The target was a Helicase associated domain-containing protein from an unclassified Streptomyces.

Target sequence: MAGTLEAGRVGDLEKLGMVWSEQDASWADGIAVAKEYTAVHGHFLPPTTAVWDGHPNGVWAKNARAAARRAAANKELRAAGRPVPSAAGAMTDARRDEVDAIAPGWCPVWDTGWQRCLRLVQSHVQAGGSLPEAAGDVVVQGEDLGRWVTAQRYGWE

Starting minibinder sequence: SLIALIIALLALMADAKKKGDPKAYRRYEREFEYVVAEAAKLGYFPDDDDDDEFDYEYFKYFFGFNN

Modelled complex:
Amino acid sequence: MAGTLEAGRVGDLEKLGMVWSEQDASWADGIAVAKEYTAVHGHFLPPTTAVWDGHPNGVWAKNARAAARRAAANKELRAAGRPVPSAAGAMTDARRDEVDAIAPGWCPVWDTGWQRCLRLVQSHVQAGGSLPEAAGDVVVQGEDLGRWVTAQRYGWE
Amino acid sequence: SLIALIIALLALMADAKKKGDPKAYRRYEREFEYVVAEAAKLGYFPDDDDDDEFDYEYFKYFFGFNN
Repeated sequence: MAGTLEAGRVGDLEKLGMVWSEQDASWADGIAVAKEYTAVHGHFLPPTTAVWDGHPNGVWAKNARAAARRAAANKELRAAGRPVPSAAGAMTDARRDEVDAIAPGWCPVWDTGWQRCLRLVQSHVQAGGSLPEAAGDVVVQGEDLGRWVTAQRYGWE
Repeated sequence: SLIALIIALLALMADAKKKGDPKAYRRYEREFEYVVAEAAKLGYFPDDDDDDEFDYEYFKYFFGFNN
């Protein structure tokens, strides 16, 4: 290292630090809500319309999944030696790790509603419940788990 | 199908828990986790029909500014 940064470069780094601090604070707010939601619901797969503690965390989660998918797509392009679009909207690895730590499986590459229902049935069984087998018998977080199980068991939609 | 097997394993887990058999419960749970992972790799689960609409204003508000 040539020892020290120029005074102008120190000022630029301080401005970047302020920007990172604001982004980190906004992210931390979303993460805090995600933690609270997950603690209550047992997953972080809120419906898009969900609002938790006044926070539109369903939309937050949808956008977080979009950002994570963009980051994954960019990694594939780099590995293939192809041009990568702008990093705007791509989730950092550190942020991905934070959400993964809250709820593994929060970002499936398949239908999130399907994954939510699977998780809810698993949680019901883990809590000592019987497998739901009839429409209306077990309704959790607005999901009719008996109807869902029947559809999966017999290949119905 | 693998999805039907997933459901059958959930039923076996529930039965093992009701009977108070934690060894059987954990065995079925490991099999469940394995089959879910295999079904995911094979593309058995329904495609995501969500629009890939990216809400930049919402993203900026909750994730901080990032261009």

All structures and binding outcomes described here were predicted by computer, not measured.

## Variant 1: K17V, D47N

In the binder's first helix, K17 hydrogen-bonded to the backbone of target Q126 and lay against G128, while loop residue D47 grazed target D111. Swapping in valine and asparagine ranked far lower than the start, which remained the running best. No reliable complex emerged, so contacts could not explain the drop.

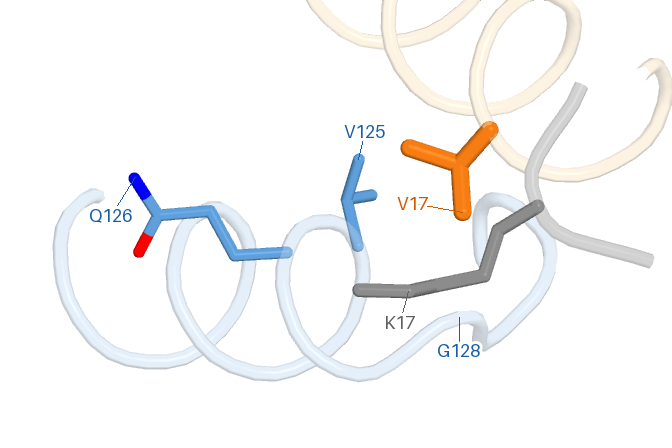
K17V near target V125, Q126 and G128, with the old side chain gray, the new one orange and target residues blue. Here and below, any dashes link polar atoms that lie close in one sampled model; the discussion ignores those that don't recur across predictions.

## Variant 2: V36D, F65Q

V36, in helix 2, had no lasting target contact, and loop residue F65 brushed target Q23. The variant scored far below the start and could not be placed with confidence. A charge at position 36 may have disturbed the binder's own packing.

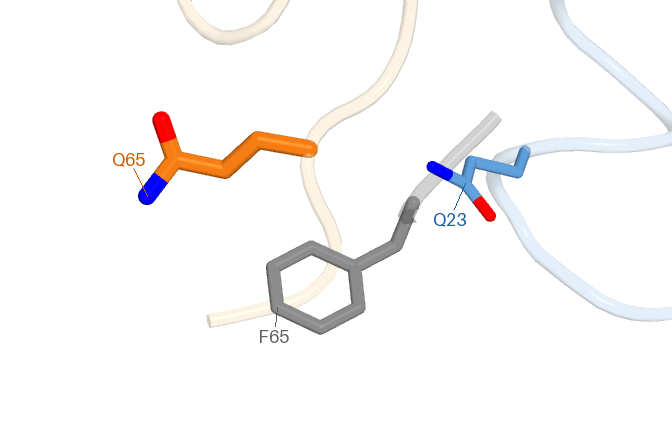
F65Q beside target Q23.

## Variant 3: E29Q, D49R

E29 in helix 2 lightly touched target Q126, and loop residue D49 had no regular partner. These swaps were predicted to weaken binding greatly, leaving the binding mode uncertain. Arginine may have suited the binder's acidic loop poorly, since that loop lay near positively charged target R69.

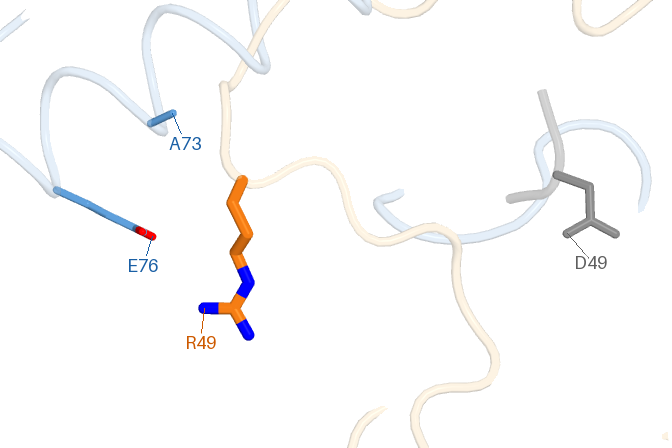
D49R, overlaid on the earlier pose, with target A73 and E76.

## Variant 4: I7M, E29R

I7 in helix 1 nestled against target W148, Q152 and R153, whereas E29 only skimmed Q126. The pair ranked far lower, with no dependable pose. Flexible methionine perhaps fitted that patch less well than branched isoleucine, though the charge reversal could equally have been responsible.

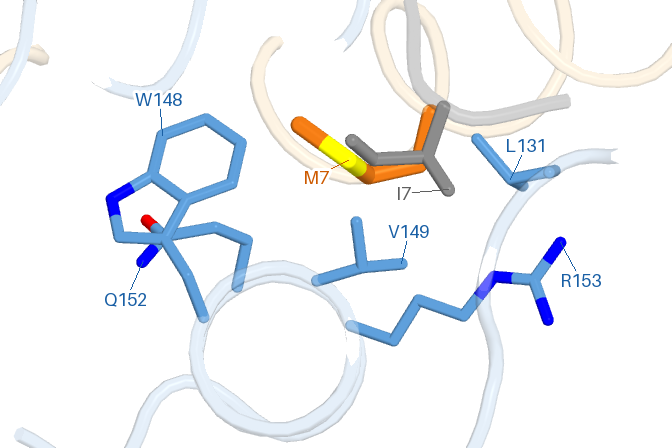
I7M among target W148, Q152 and R153.

## Variant 5: K17S, F59H

K17 engaged target Q126 and G128, and F59 in helix 3 rested on target A67 and G89. This variant scored above the start and became the running best. S17 just reached target G128, and H59 stayed against G89. The lysine's hydrogen bond was evidently dispensable here, and a smaller, more polar ring may have suited the backbone exposed at target G89, but neither swap was tested alone.

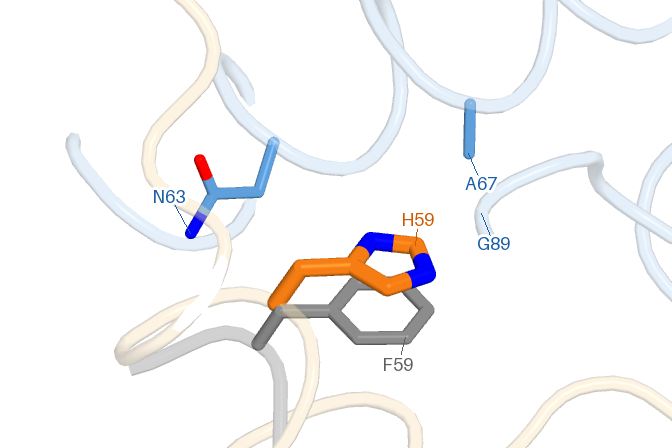
F59H with target N63, A67 and G89.

## Variant 6: F45I, H59Y

Loop residue F45 lay against target W110 and W114, and H59 against G89. Predicted binding weakened sharply relative to the new running best. I45 still met the tryptophans, while Y59 moved to target N63. Lost aromatic packing at position 45 or added bulk at 59 could have been the cost.

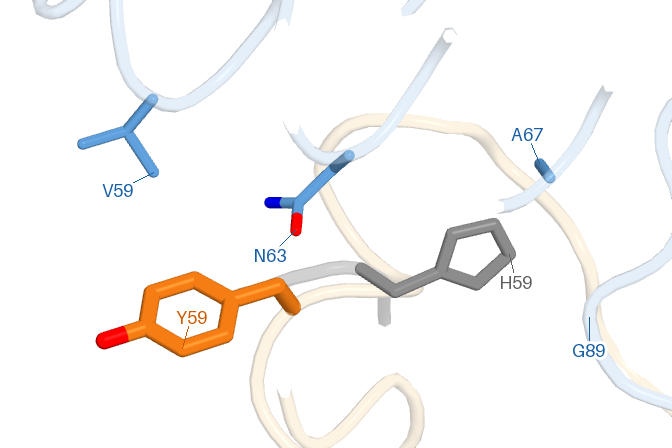
H59Y with target V59, N63, A67 and G89.

## Variant 7: E33Y, P46K

E33 in helix 2 had no persistent contact, while loop residue P46 leaned on target W114 and shared a backbone hydrogen bond with D111. The variant ranked far lower and gave no trustworthy complex. Lysine can make the same backbone bond, but it may have loosened a loop that proline had stiffened.

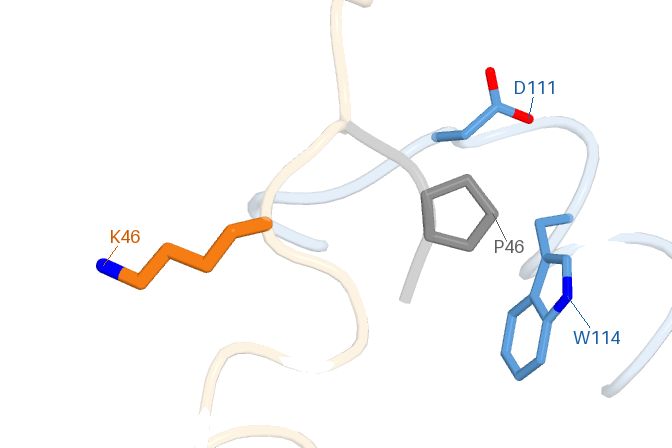
P46K, overlaid on the earlier pose, with target D111 and W114.

## Variant 8: I3N, Y25Q, F54I, D55M

I3 in helix 1 sat against target W114 and Q152, and loop residue F54 against A66. Y25 grazed target V125 and Q126, and D55 grazed N63. Together the swaps scored far below the running best, without a credible pose. Putting polar asparagine beside a tryptophan was one plausible cause.

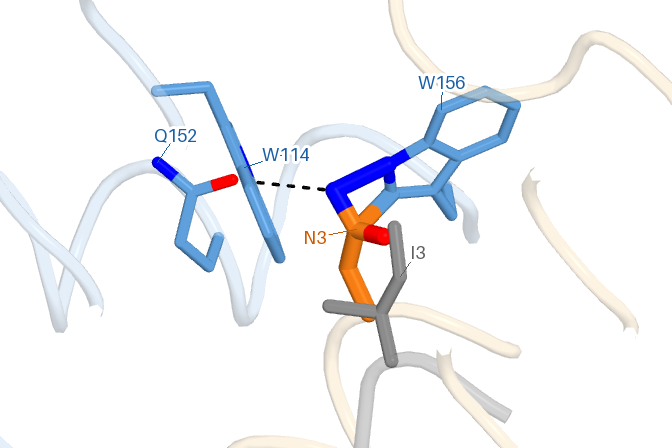
I3N near target W114, Q152 and W156.

## Variant 9: P46S, D47P, H59Y, F63L

F63 in helix 3 was tucked among target W27, W60, N63 and A64, with a backbone hydrogen bond to R95. P46 contacted target D111 and W114, D47 brushed D111, and H59 met G89. Binding was predicted to weaken greatly, and no clear arrangement emerged. Leucine may have underfilled the aromatic pocket, and moving the proline may have reshaped the loop.

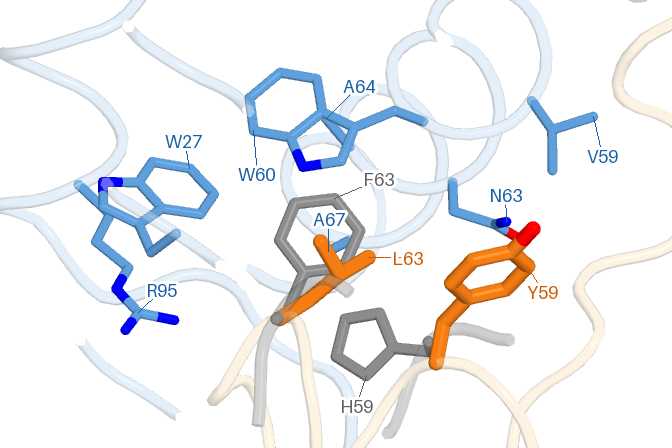
F63L and H59Y with target W27, W60, N63 and A67.

## Variant 10: I3L, H59Y

I3 touched target W114 and Q152, and H59 touched G89. This pair ranked far lower, with its placement unresolved. Every variant carrying H59Y had dropped steeply, suggesting that tyrosine fitted poorly, although other swaps always accompanied it.

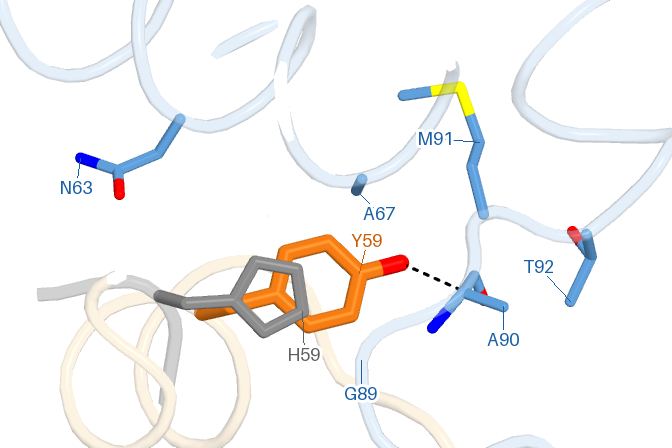
H59Y near target N63, A67 and G89.

## Variant 11: A4P, L42N, E53T, F54N

A4 in helix 1 and L42 in helix 2 had no stable target partners. In the loop, E53 skimmed target K62 and F54 rested on A66. The variant ranked higher, and all four swaps joined the running best.

P4 lightly touched target Q152 and R153, while the other new residues made no lasting contact. Binder D48 settled against target W110, although binder D49 neared the like charge of target D111 and binder F62 left target P56. Proline may have steadied the start of helix 1, and shedding hydrophobic side chains may have favored a better loop shape.

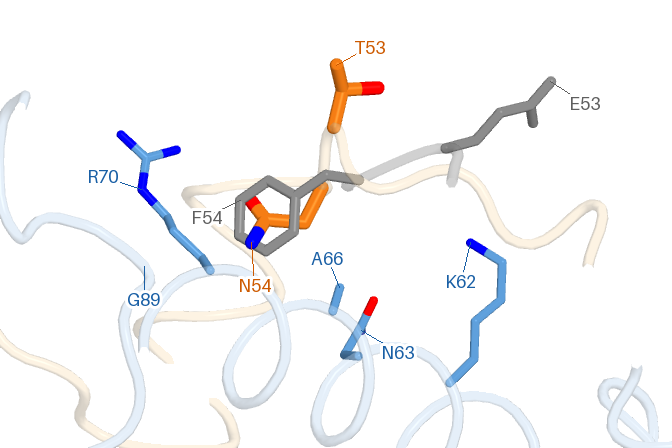
F54N and E53T with target K62, N63 and A66.

## Variant 12: P4A, F63L

P4 brushed target Q152 and R153, and F63 filled the pocket at W27 and W60. The result scored below the running best. L63 kept target W60 and N63 but lost W27, A64 and the hydrogen bond to R95, while A4 made no regular contact. The emptier pocket was the likelier cause, though removing proline could have contributed.

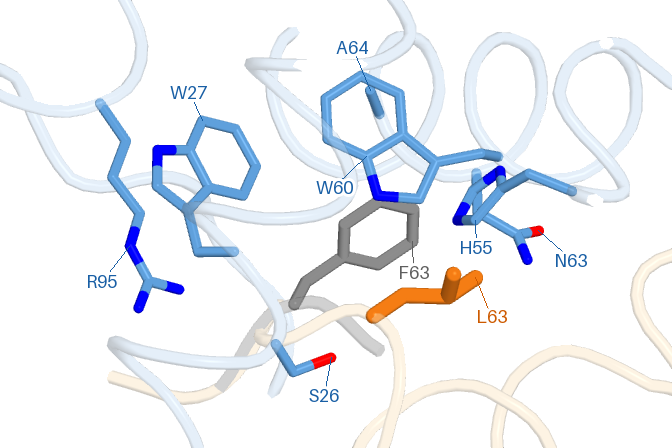
F63L among target W27, W60, N63, A64 and R95.

## Variant 13: I6W, A40L, F63Y, F65M

I6 in helix 1 grazed target L118, A40 in helix 2 abutted target W110, F63 occupied its pocket, and F65 had no steady partner. These swaps were predicted to weaken binding severely. No convincing complex formed, possibly because larger side chains at positions 6, 40 and 63 crowded the interface.

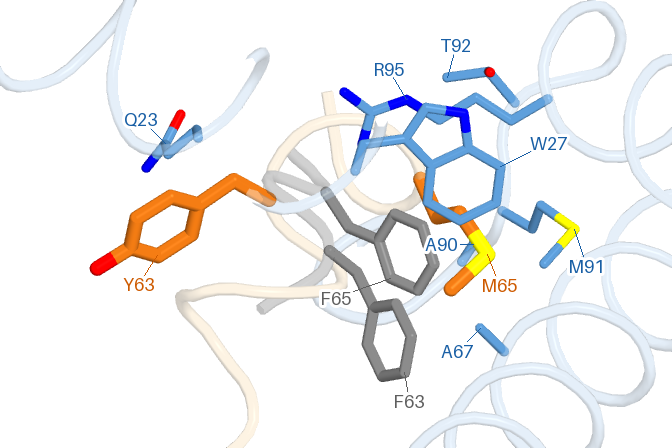
F63Y and F65M, overlaid on the earlier pose, with target Q23, W27 and R95.

## Variant 14: I3L, F45I

I3 and F45 shared target W114, with I3 also touching Q152 and F45 touching W110. The variant ranked far lower. I45 retained the tryptophans, but L3 lost target W114 and binder M13 left target V125. New packing by binder P4, I7 and V36 did not compensate, suggesting that the precise fit around target W114 mattered more.

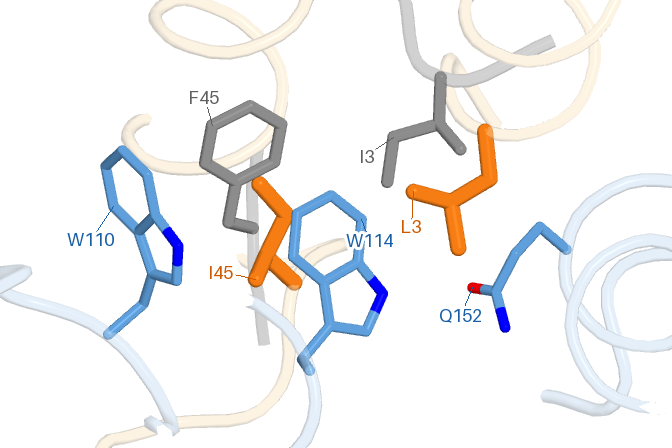
F45I and I3L with target W110, W114 and Q152.

## Variant 15: E33Q, H59F

E33 lacked a consistent partner, and H59 by now rested on target N63. Neutralizing the glutamate and restoring phenylalanine scored far below the running best. Q33 gained no contact, and F59 only grazed target G89. This fitted a preference for histidine beside polar target N63, although E33Q might have mattered within the binder.

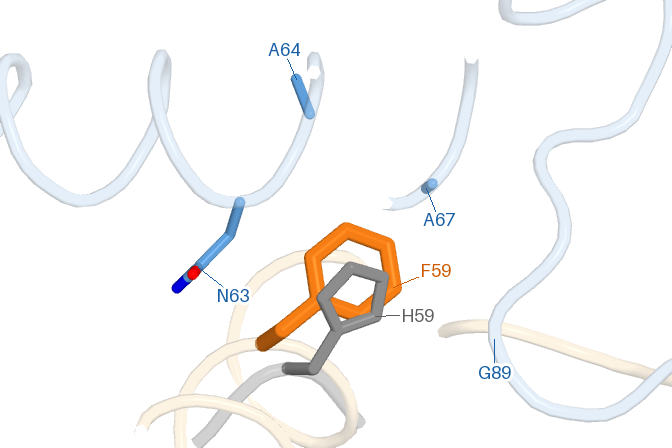
H59F with target N63, A64, A67 and G89.

## Variant 16: F45K, P46R

F45 covered target W110 and W114, and P46 engaged D111 and W114. The variant ranked about level with the running best, which was kept. In a shifted pose, K45 skimmed target W110, D111 and E157, and R46 approached the like charge of target R69. Binder D48 left target W110, and binder D49 moved away from target D111. Relief of that last repulsion may have helped, but the contacts did not readily explain the tolerance.

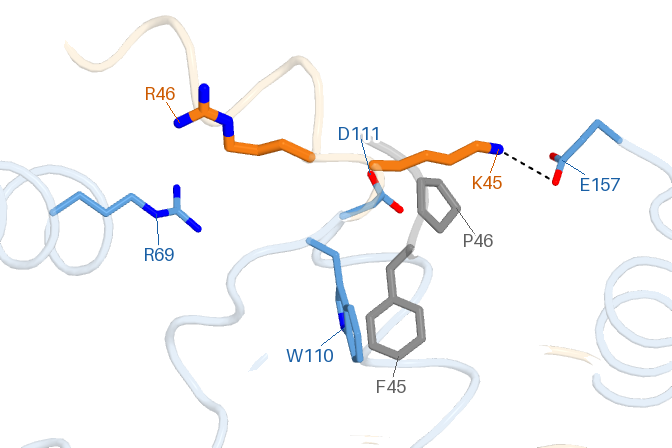
P46R and F45K, with the old binder overlaid on the new pose, near target R69, W110, D111 and E157.

## Variant 17: F45W, D49M, D51Y, N67A

F45 lay on target W110 and W114, and D49 sat near D111. D51 brushed target K62, and terminal N67 brushed A87 and A88. Predicted binding weakened greatly. The binder shifted, with W45 just reaching target V109 and the other new residues making no lasting contact. Binder V36 and A39 gained target W110, but P46 lost its partners and D48 its salt bridge to target R69. A bulkier, less acidic loop probably fitted poorly.

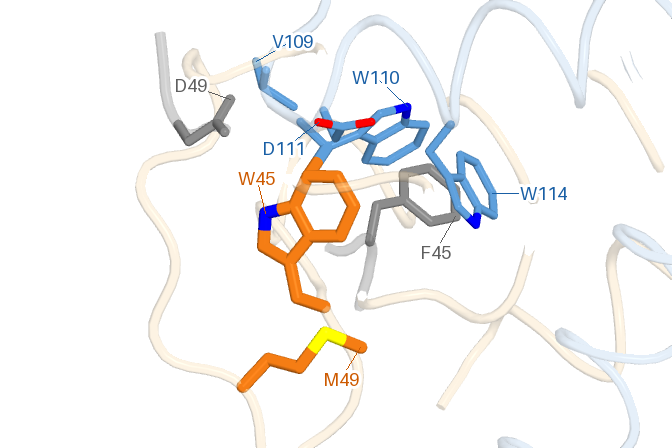
F45W and D49M with target V109, W110, D111 and W114.

## Variant 18: L10S, F32Q, Y58T, N66I

L10 in helix 1 met target Q122, F32 in helix 2 met L118 and Q122, and Y58 in helix 3 met V59 and N63. Binder N66 had no regular contact. The variant ranked far lower, and its pose moved. S10 made only glancing contacts, Q32 kept target L118 and hydrogen-bonded to Q122, T58 reached target P56, and I66 stayed unengaged. The start of helix 1 slid onto target W156. The new interactions apparently could not replace the packing of larger hydrophobic side chains.

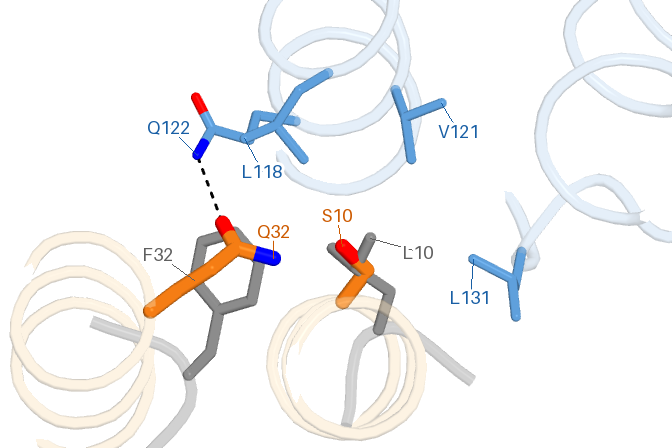
L10S and F32Q with target L118, V121, Q122 and L131.

## What the predictions favored

Variant 11 was the overall best and ranked far higher than the start, with a confidently predicted interface. It carried A4P, K17S, L42N, E53T, F54N and F59H.

Final sequence: SLIPLIIALLALMADASKKGDPKAYRRYEREFEYVVAEAAKNGYFPDDDDDDTNDYEYHKYFFGFNN

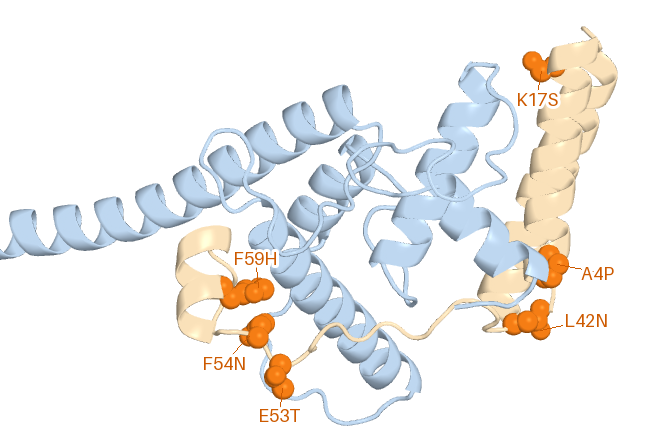
The final complex, with the target pale blue, the binder pale orange and side chains changed from the start as orange spheres.

Because swaps always came in groups, preferences at single positions remained inferences. The predictions favored hydrophobic side chains along all three binder helices: I3 and I7 against target W114 and W148, L10 and F32 around target Q122, M13 and A14 on target V125, small A40 against target W110, Y58 on target V59, and F63 by target W27 and W60. In the loop, F45 and P46 covered target W110 to W114, though a basic pair was tolerated in a shifted pose. Acidic D48, D50 and D52 formed salt bridges with target R65 and R69.

At the margins, the predictions favored proline at binder position 4, histidine at 59, and small polar residues at 17, 42, 53 and 54. They argued against replacing F63 or the isoleucines at 3 and 7, placing a larger ring at 59, trading hydrophobic helix contacts for polar ones, and loading the acidic stretch with bulky or positive side chains.